# Mutating a minibinder against the mRNA interferase YafQ

Target, YafQ: MLRAVTTNQFEKDIKLAKKRGKDLNRIFHLMKLLLNEETIPLKHRDHSLSGTYVNRRECHIEPDWLLIYKLGSEEIIFERTGTHSDLFK

Starting binder: QDKDFSAEEKKALVAAFEKIKKEKGFDFEFDLSGKESLSRQLTRFTIRFFLELGGEDANELFDLFQ

A model of the two together, with the target as the first chain:
């Protein structure tokens, strides 16, 4: 099981998601799968990123609700969450 | 941001979350120096608590200190 780390921006992103009416259970369930190194259902389209987010990975909580994270050997860093527009300008 | 918490509410919130921390063996340190708002620290606590120890509803955990 990886050690979970969140960035300040991720924490702000979570508060915004809740204010927008998003179901935080959905993102935390996905985060727990990642943290425990469990198989990610195909619907979440977990994949690596390049460019601005090189060395990060992306999952879809919903079609336009994304989770961006970075995998380390002993830790997972949850960096951003939000819409594609929020995260890719 | 601590603008929604009185001094008494901050004291009560810290005491409640310290009790949860102690009862569950959760390793988290609150910083009351003013470097970071209590609201942000509680947000981080709740995220890590839910991820590490579980629970039935993350939305309910966040509602405790909104």
């Amino acid at each position: 099981m990886l050690r979970a780390v969140t960035t300040n921006q991720f924490e702000k992103d979570i508060k915004l998601a809740k204010k927008r009416g998003k179901d935080l259970n959905r993102i935390f369930h996905l985060m727990k799968l990642l943290l425990n190194e469990e198989t990610i259902p195909l619907k979440h389209r977990d994949h690596s990123l390049s460019g601005t987010y090189v060395n990060r990975r992306e999952c879809h909580i919903e079609p336009d609700w994304l989770l961006i994270y970075k995998l380390g050997s002993e830790e997972i860093i949850f960096e951003r969450t939000g819409t594609h527009s929020d995260l890719f300008k | 941001q601590d603008k929604d918490f009185s001094a008494e509410e901050k004291k009560a919130l810290v005491a409640a979350f310290e009790k949860i921390k102690k009862e569950k063996g959760f390793d988290f340190e609150f910083d009351l120096s003013g470097k970071e708002s209590l609201s942000r620290q509680l947000t981080r606590f709740t995220i890590r608590f839910f991820l590490e120890l579980g629970g039935e509803d993350a939305n309910e955990l966040f509602d405790l200190f909104q």

Every structure and binding outcome here was predicted by computation, and none was measured.

## Design 1: F62M

The starting binder served as the first template, the best design so far. Its Phe62, in helix 3, lay against target Ile14, Lys18, Leu24 and Phe28. The bottom line on F62M was poorer predicted binding.

Met62 reached target Lys15 but gave up Phe28, so the lost contact between aromatic rings may have been the cost.

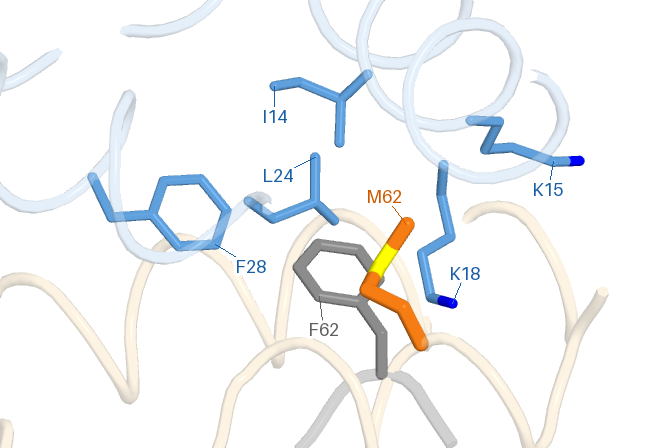
F62M, with the old side chain gray, the new one orange, and target Ile14, Lys15, Lys18, Leu24 and Phe28 blue. Throughout, dashed lines are the polar contacts of just the one model drawn; only those that persist from model to model count as bonds in the text.

## Design 2: N59Y

Binder Asn59, in helix 3, hydrogen-bonded to target Asp23 and the backbone of Leu24. The N59Y mutant was classified as affinity-reducing in the prediction.

No reliable bound arrangement emerged. A bulky tyrosine probably could not reproduce the small amide's hydrogen bonds.

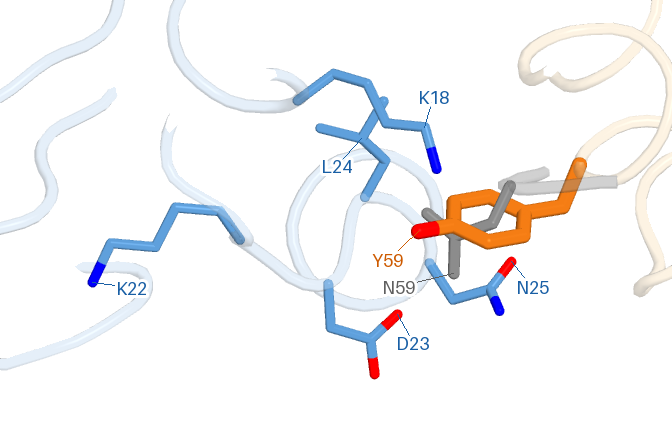
N59Y beside target Asp23, Leu24 and Asn25.

## Design 3: F50V/N59Y/Q66H

Binder Phe50, in helix 2, rested on target Phe28, Asn59 bonded to target Asp23 and Leu24, and the terminal Gln66 grazed target Lys18. Introducing F50V/N59Y/Q66H was predicted to lower binding.

The binder's placement was again uncertain. N59Y had been harmful alone, so this revealed little about the other mutations.

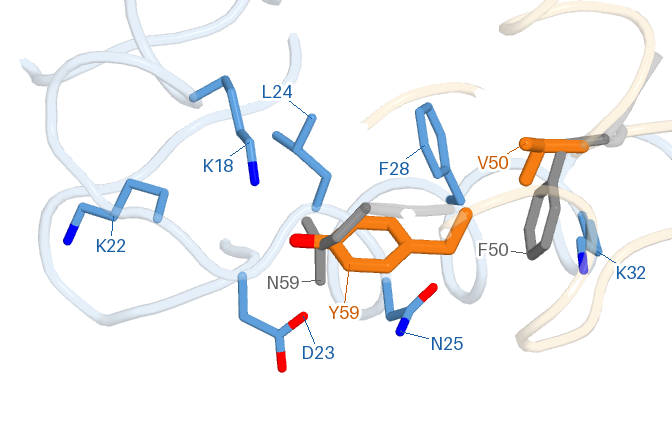
N59Y and F50V with target Asp23, Leu24, Phe28 and Lys32.

## Design 4: R44S/I47T/D57K

In binder helix 2, Arg44 formed a salt bridge with target Glu11, and Ile47 sat against target Glu11, Ile14 and Phe28. Binder loop residue Asp57 hydrogen-bonded to target Asn25. Set against the template, R44S/I47T/D57K was far inferior in modelled binding.

The complex was too uncertain to read. Removing a charge pair, nonpolar bulk and a hydrogen-bond acceptor together plausibly left too little to anchor the binder.

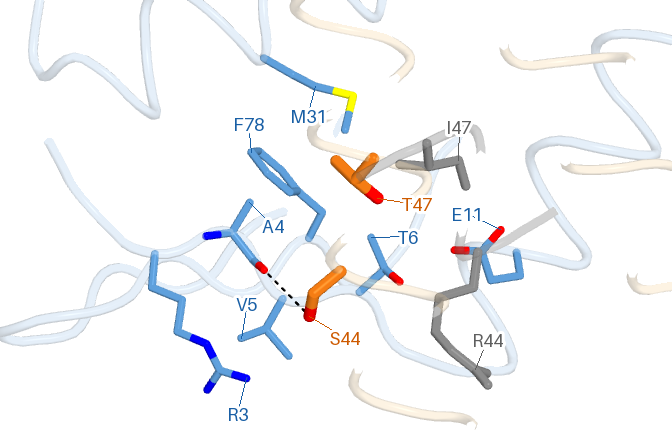
I47T and R44S near target Thr6, Glu11 and Met31.

## Design 5: R40N/R48F/F62M

In binder helix 2, Arg40 sat near the like charge of target Lys12, and Arg48 had no lasting partner. Binder Phe62 touched target Ile14, Lys18, Leu24 and Phe28. With R40N/R48F/F62M, the binder was expected to grip far better, and it became the template.

Asn40 hydrogen-bonded to target Lys15, Phe48 covered target strand residues Ala4, Val5 and Thr6, and Met62 met target Lys15, Lys18 and Leu24. Binder Ile47 traded target Ile14 for Thr6 and Phe10, while binder Thr43 picked up that isoleucine. Since F62M alone had hurt, the gain likely came from relieved repulsion, the new strand contact or both, though neither was isolated.

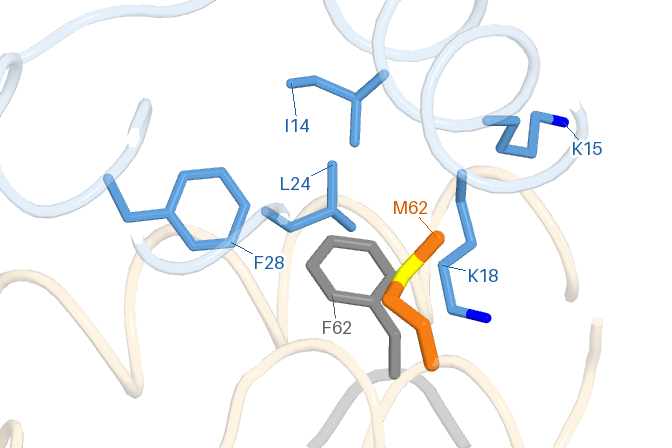
F62M among target Ile14, Lys15, Lys18, Leu24 and Phe28.

## Design 6: E29S/F48Q/M62F

Binder loop residue Glu29 made no consistent contact, Phe48 covered target Ala4 through Thr6, and Met62 touched target Lys15, Lys18 and Leu24. The bottom line on E29S/F48Q/M62F was much poorer computed binding.

Neither Ser29 nor Gln48 engaged the target, whereas Phe62 kept methionine's partners and added target Ile14. Binder Ile47, Leu51 and Gln66 lost target Thr6, Lys32 and Lys15, respectively. Uncovering the strand seemed the likeliest cause, although the mutations were not separated.

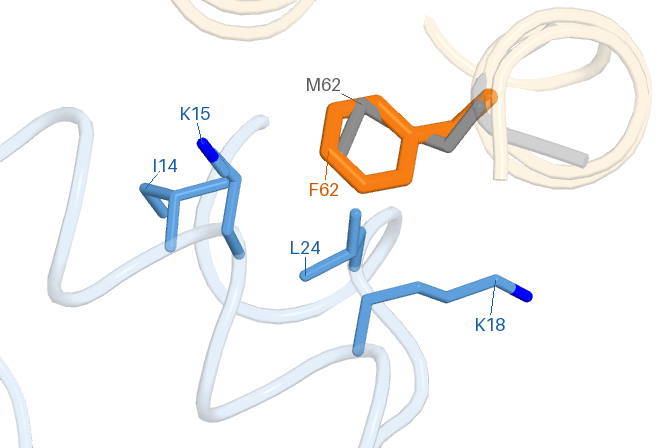
M62F with target Ile14, Lys15, Lys18 and Leu24.

## Design 7: M62G

The template's Met62 nestled against target Lys15, Lys18 and Leu24. The prediction classed M62G as strongly affinity-reducing.

Gly62 only brushed target Lys18, and binder Ile47 and Gln66 lost target Thr6 and Lys15, respectively. Lysine stems offer nonpolar surface, which glycine presumably left bare, and its flexibility may also have weakened helix 3.

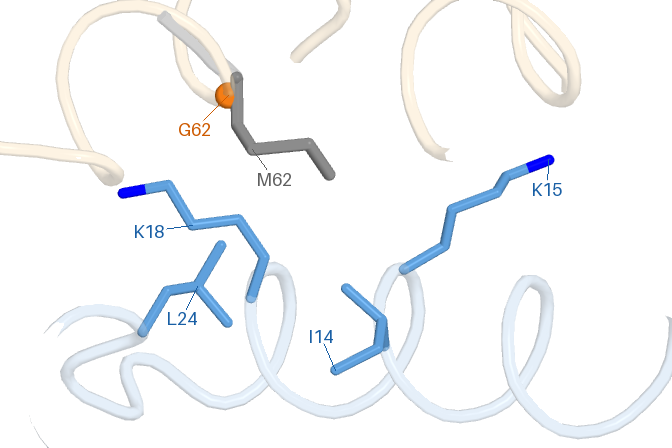
M62G facing target Ile14, Lys15, Lys18 and Leu24.

## Design 8: D2S/D57R/A58R

Binder Asp2 skimmed target Lys15, and Asp57 bonded to target Asn25. Ala58, opening binder helix 3, touched target Phe28 and bonded through its backbone to Asn25. Introducing D2S/D57R/A58R was expected to lower binding sharply.

No trustworthy pose was found. The long arginines may have crowded the close approach to target Asn25, besides removing the aspartate's hydrogen bond.

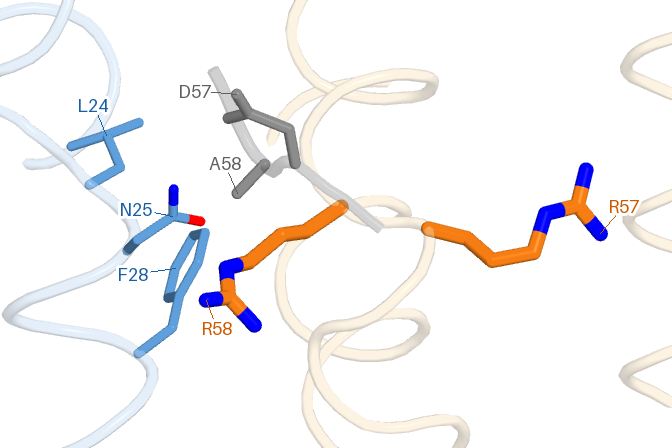
A58R and D57R beside target Leu24, Asn25 and Phe28.

## Design 9: A58P

Binder Ala58 offered a methyl group to target Phe28 and a backbone hydrogen bond to Asn25. Compared with the template, A58P was superior in predicted binding, and it was carried forward.

Pro58 lacked that hydrogen bond but fitted against target Leu24, Asn25 and Phe28. Proline is well tolerated at the start of a helix, so it probably added packing and stiffness without disturbing the fold.

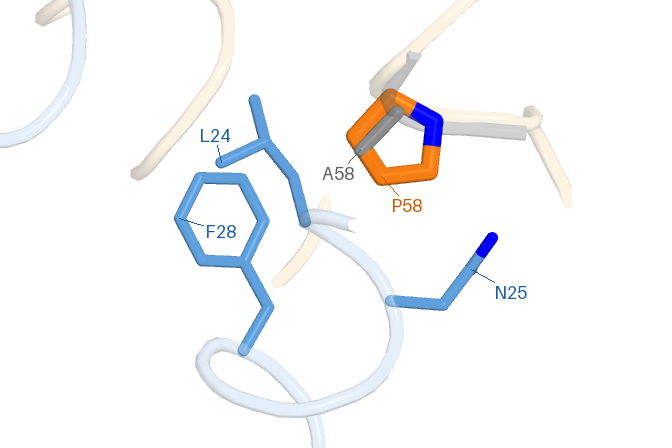
A58P beside target Leu24, Asn25 and Phe28.

## Design 10: E36F/I47A/D57V

Binder loop residue Glu36 lay near the similarly charged target Glu11, Ile47 contacted target Thr6, Phe10 and Phe28, and Asp57 bonded to target Asn25. With E36F/I47A/D57V, the modelled grip was far worse.

The binder could not be placed with confidence. Any relief of repulsion was apparently outweighed, perhaps by shrinking Ile47 and losing the Asp57 bond.

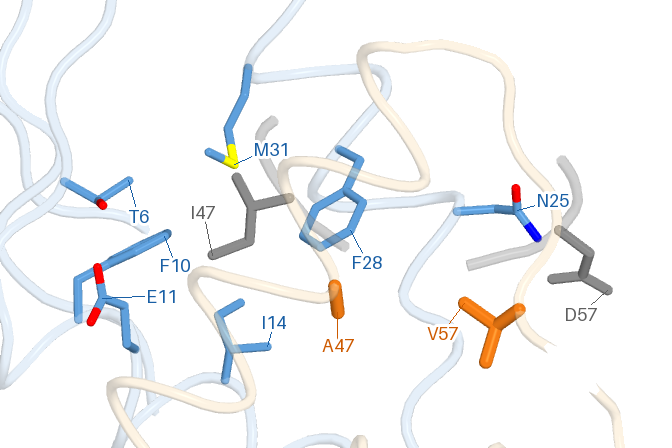
I47A and D57V, laid onto the template's pose, with target Thr6, Phe10, Asn25 and Phe28.

## Design 11: D57L

Binder Asp57, the hydrogen-bond partner of target Asn25, was now changed alone. The bottom line on D57L was much poorer predicted binding.

Leu57 found no stable partner. Binder Pro58 lost target Leu24 and Asn25, and binder Ser39 lost its bond to target Lys15. New contacts from binder Thr46 to target Phe28 and binder Phe65 to target Lys18 did not compensate. Leucine resembles aspartate in shape, which suggested that the polar group held this loop in place.

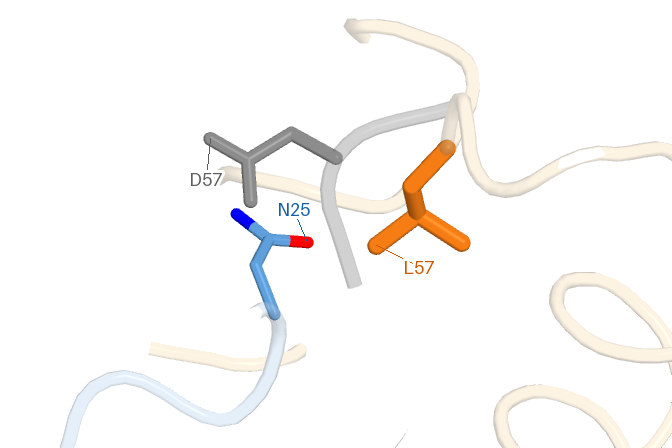
D57L next to target Asn25.

## Design 12: F48H

Binder Phe48 lay across target Ala4, Val5 and Thr6. The F48H mutant was computed to be affinity-neutral, so the template kept phenylalanine.

His48 still touched target Ala4 and Thr6 and hydrogen-bonded to the latter. Binder Ile47 gained target Ile14, and binder Asn59 gained target Lys18. These additions may have offset the reduced strand coverage.

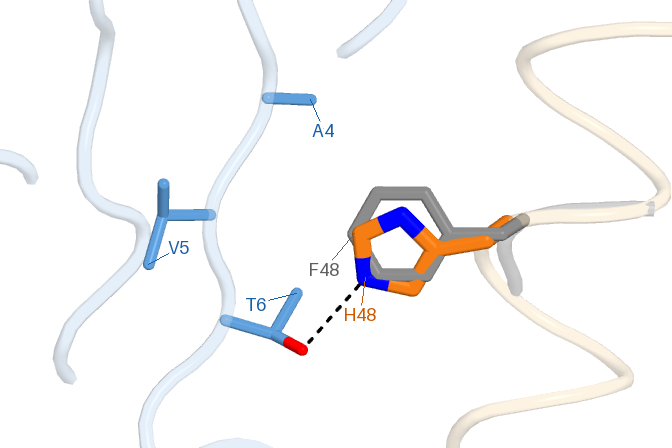
F48H over target Ala4, Val5 and Thr6.

## Design 13: T43I

Thr43, in binder helix 2, sat among target Glu11, Ile14 and Lys15. Introducing T43I was predicted to lower binding greatly.

Ile43 retained only target Lys15. Binder Asn40 lost its bond to that lysine, and binder Phe48 and Leu51 lost target Val5 and Leu35, respectively. Losses along the helix suggested that the larger side chain had nudged it out of position.

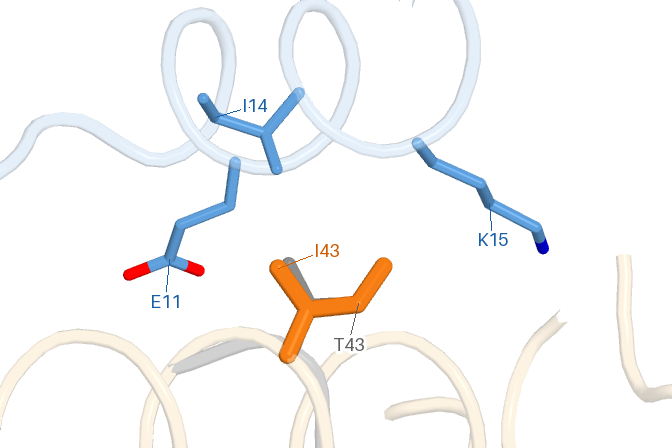
T43I among target Glu11, Ile14 and Lys15.

## Design 14: F50L/L51F/G54N

Late in binder helix 2, Phe50 touched target Phe28, and Leu51 met target Met31, Lys32 and Leu35. Binder loop residue Gly54 just reached target Lys32. Set against the template, F50L/L51F/G54N was far inferior in computed binding.

With no dependable pose, the cause stayed open. Losing the ring at position 50, overfilling position 51 and restricting the glycine loop were all plausible.

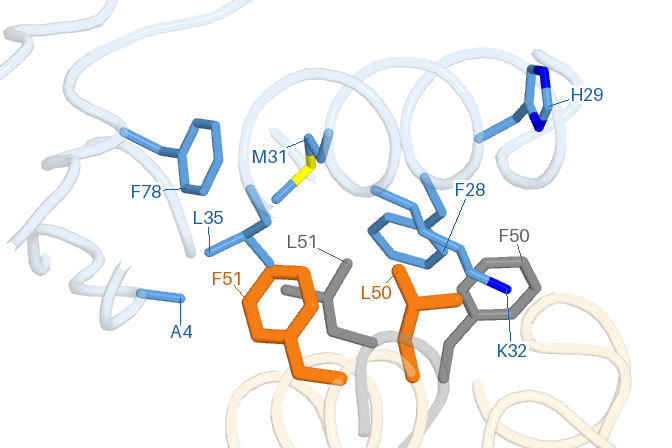
L51F and F50L with target Phe28, Met31, Lys32 and Leu35.

## Design 15: S39Q/F48L/Q66M

Ser39, in binder helix 2, hydrogen-bonded to target Lys15, which binder Gln66 also touched, while binder Phe48 covered the target strand. With S39Q/F48L/Q66M, the expected grip was about the same, and the template stood.

Leu48 scarcely reached target Ala4. However, Gln39 leaned on target Lys15, Met66 spanned target Lys15, Lys18 and Lys19, and binder Asp2 gained a salt bridge to target Lys15. Gains at the lysines may have balanced losses at the strand.

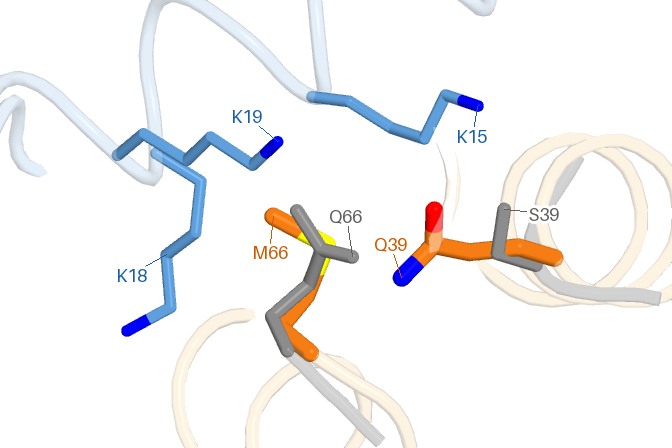
Q66M and S39Q near target Lys15, Lys18 and Lys19.

## Design 16: T46I/F49L/F50Y

In binder helix 2, Phe50 rested on target Phe28, Thr46 grazed the same ring, and Phe49 had no regular target contact. The bottom line on T46I/F49L/F50Y was improved predicted binding, making this the template.

Tyr50 contacted target His29 as well as Phe28, and binder Asn59 gained target Lys18. Ile46 remained marginal and Leu49 unengaged. Tyrosine's longer reach was the most visible explanation, but indirect help from the other mutations could not be excluded.

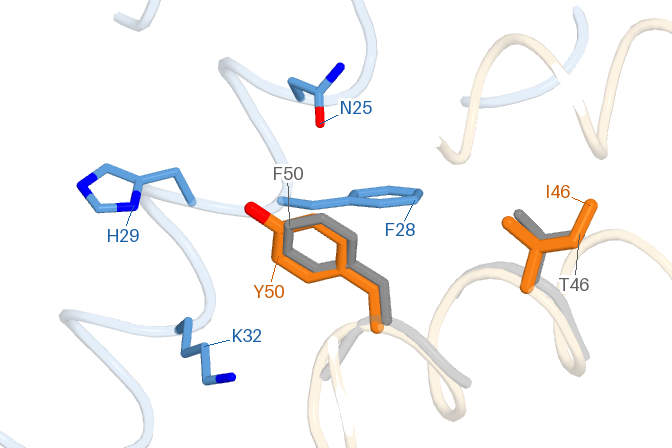
F50Y and T46I with target Asn25, Phe28, His29 and Lys32.

## Design 17: I46K/I47L/D63K

Binder Ile46 brushed target Phe28, Ile47 contacted target Thr6, Phe10 and Phe28, and Asp63, in binder helix 3, formed a salt bridge with target Lys18. The prediction classed I46K/I47L/D63K as strongly affinity-reducing.

No convincing complex formed. Lys63 would probably repel target Lys18, and leucine's different branching may have fitted poorly, but no single mutation could be blamed.

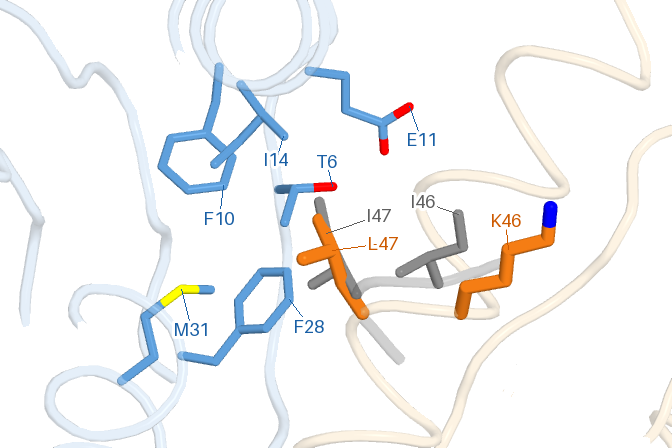
I47L and I46K near target Thr6, Phe10, Ile14 and Phe28.

## The final binder

Design 16 was the best overall, carrying R40N/T46I/R48F/F49L/F50Y/A58P/F62M. Its interface was modelled with confidence, and its predicted binding was far better than the starting binder's.

Final sequence: QDKDFSAEEKKALVAAFEKIKKEKGFDFEFDLSGKESLSNQLTRFIIFLYLELGGEDPNELMDLFQ

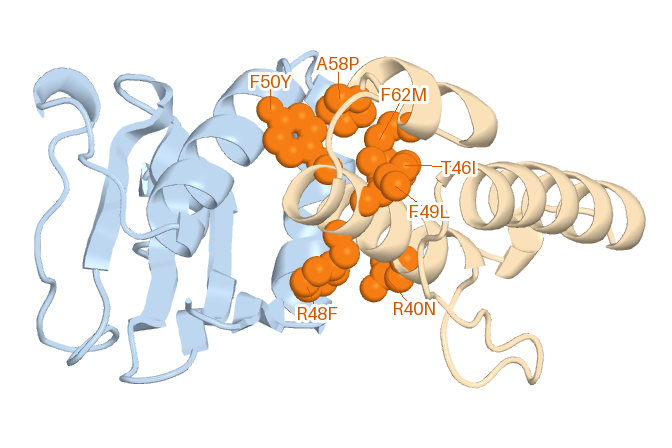
The final complex, with the target pale blue, the binder pale orange, and side chains that differ from the start as orange spheres.

## What YafQ wants from a binder

The predictions favored a closely fitted, largely nonpolar face on binder helix 2. It had a small threonine at position 43, isoleucine at 47 against target Thr6, Phe10 and Phe28, and leucine at 51 against target Met31, Lys32 and Leu35. Rings suited the edges: phenylalanine or histidine at 48 on the target strand, and tyrosine at 50 by target Phe28 and His29. In binder helix 3, proline suited position 58, and 62 needed a large nonpolar side chain.

Polar anchors surrounded this core. Single mutations supported binder Asp57, bonded to target Asn25, and binder Asn59, bonded to target Asp23 and Leu24. The favored designs also paired binder Arg44 with target Glu11, binder Asp63 with target Lys18, and a neutral binder Asn40 with target Lys15. Those three positions, like 47, 50 and 51, were only changed in combination, so their roles were less certain.

The predictions argued against enlarging binder Thr43, emptying position 62, or replacing the polar anchors at 57 and 59 with greasy or bulky groups. More tentatively, they disfavored adding positive charge opposite this lysine-rich surface.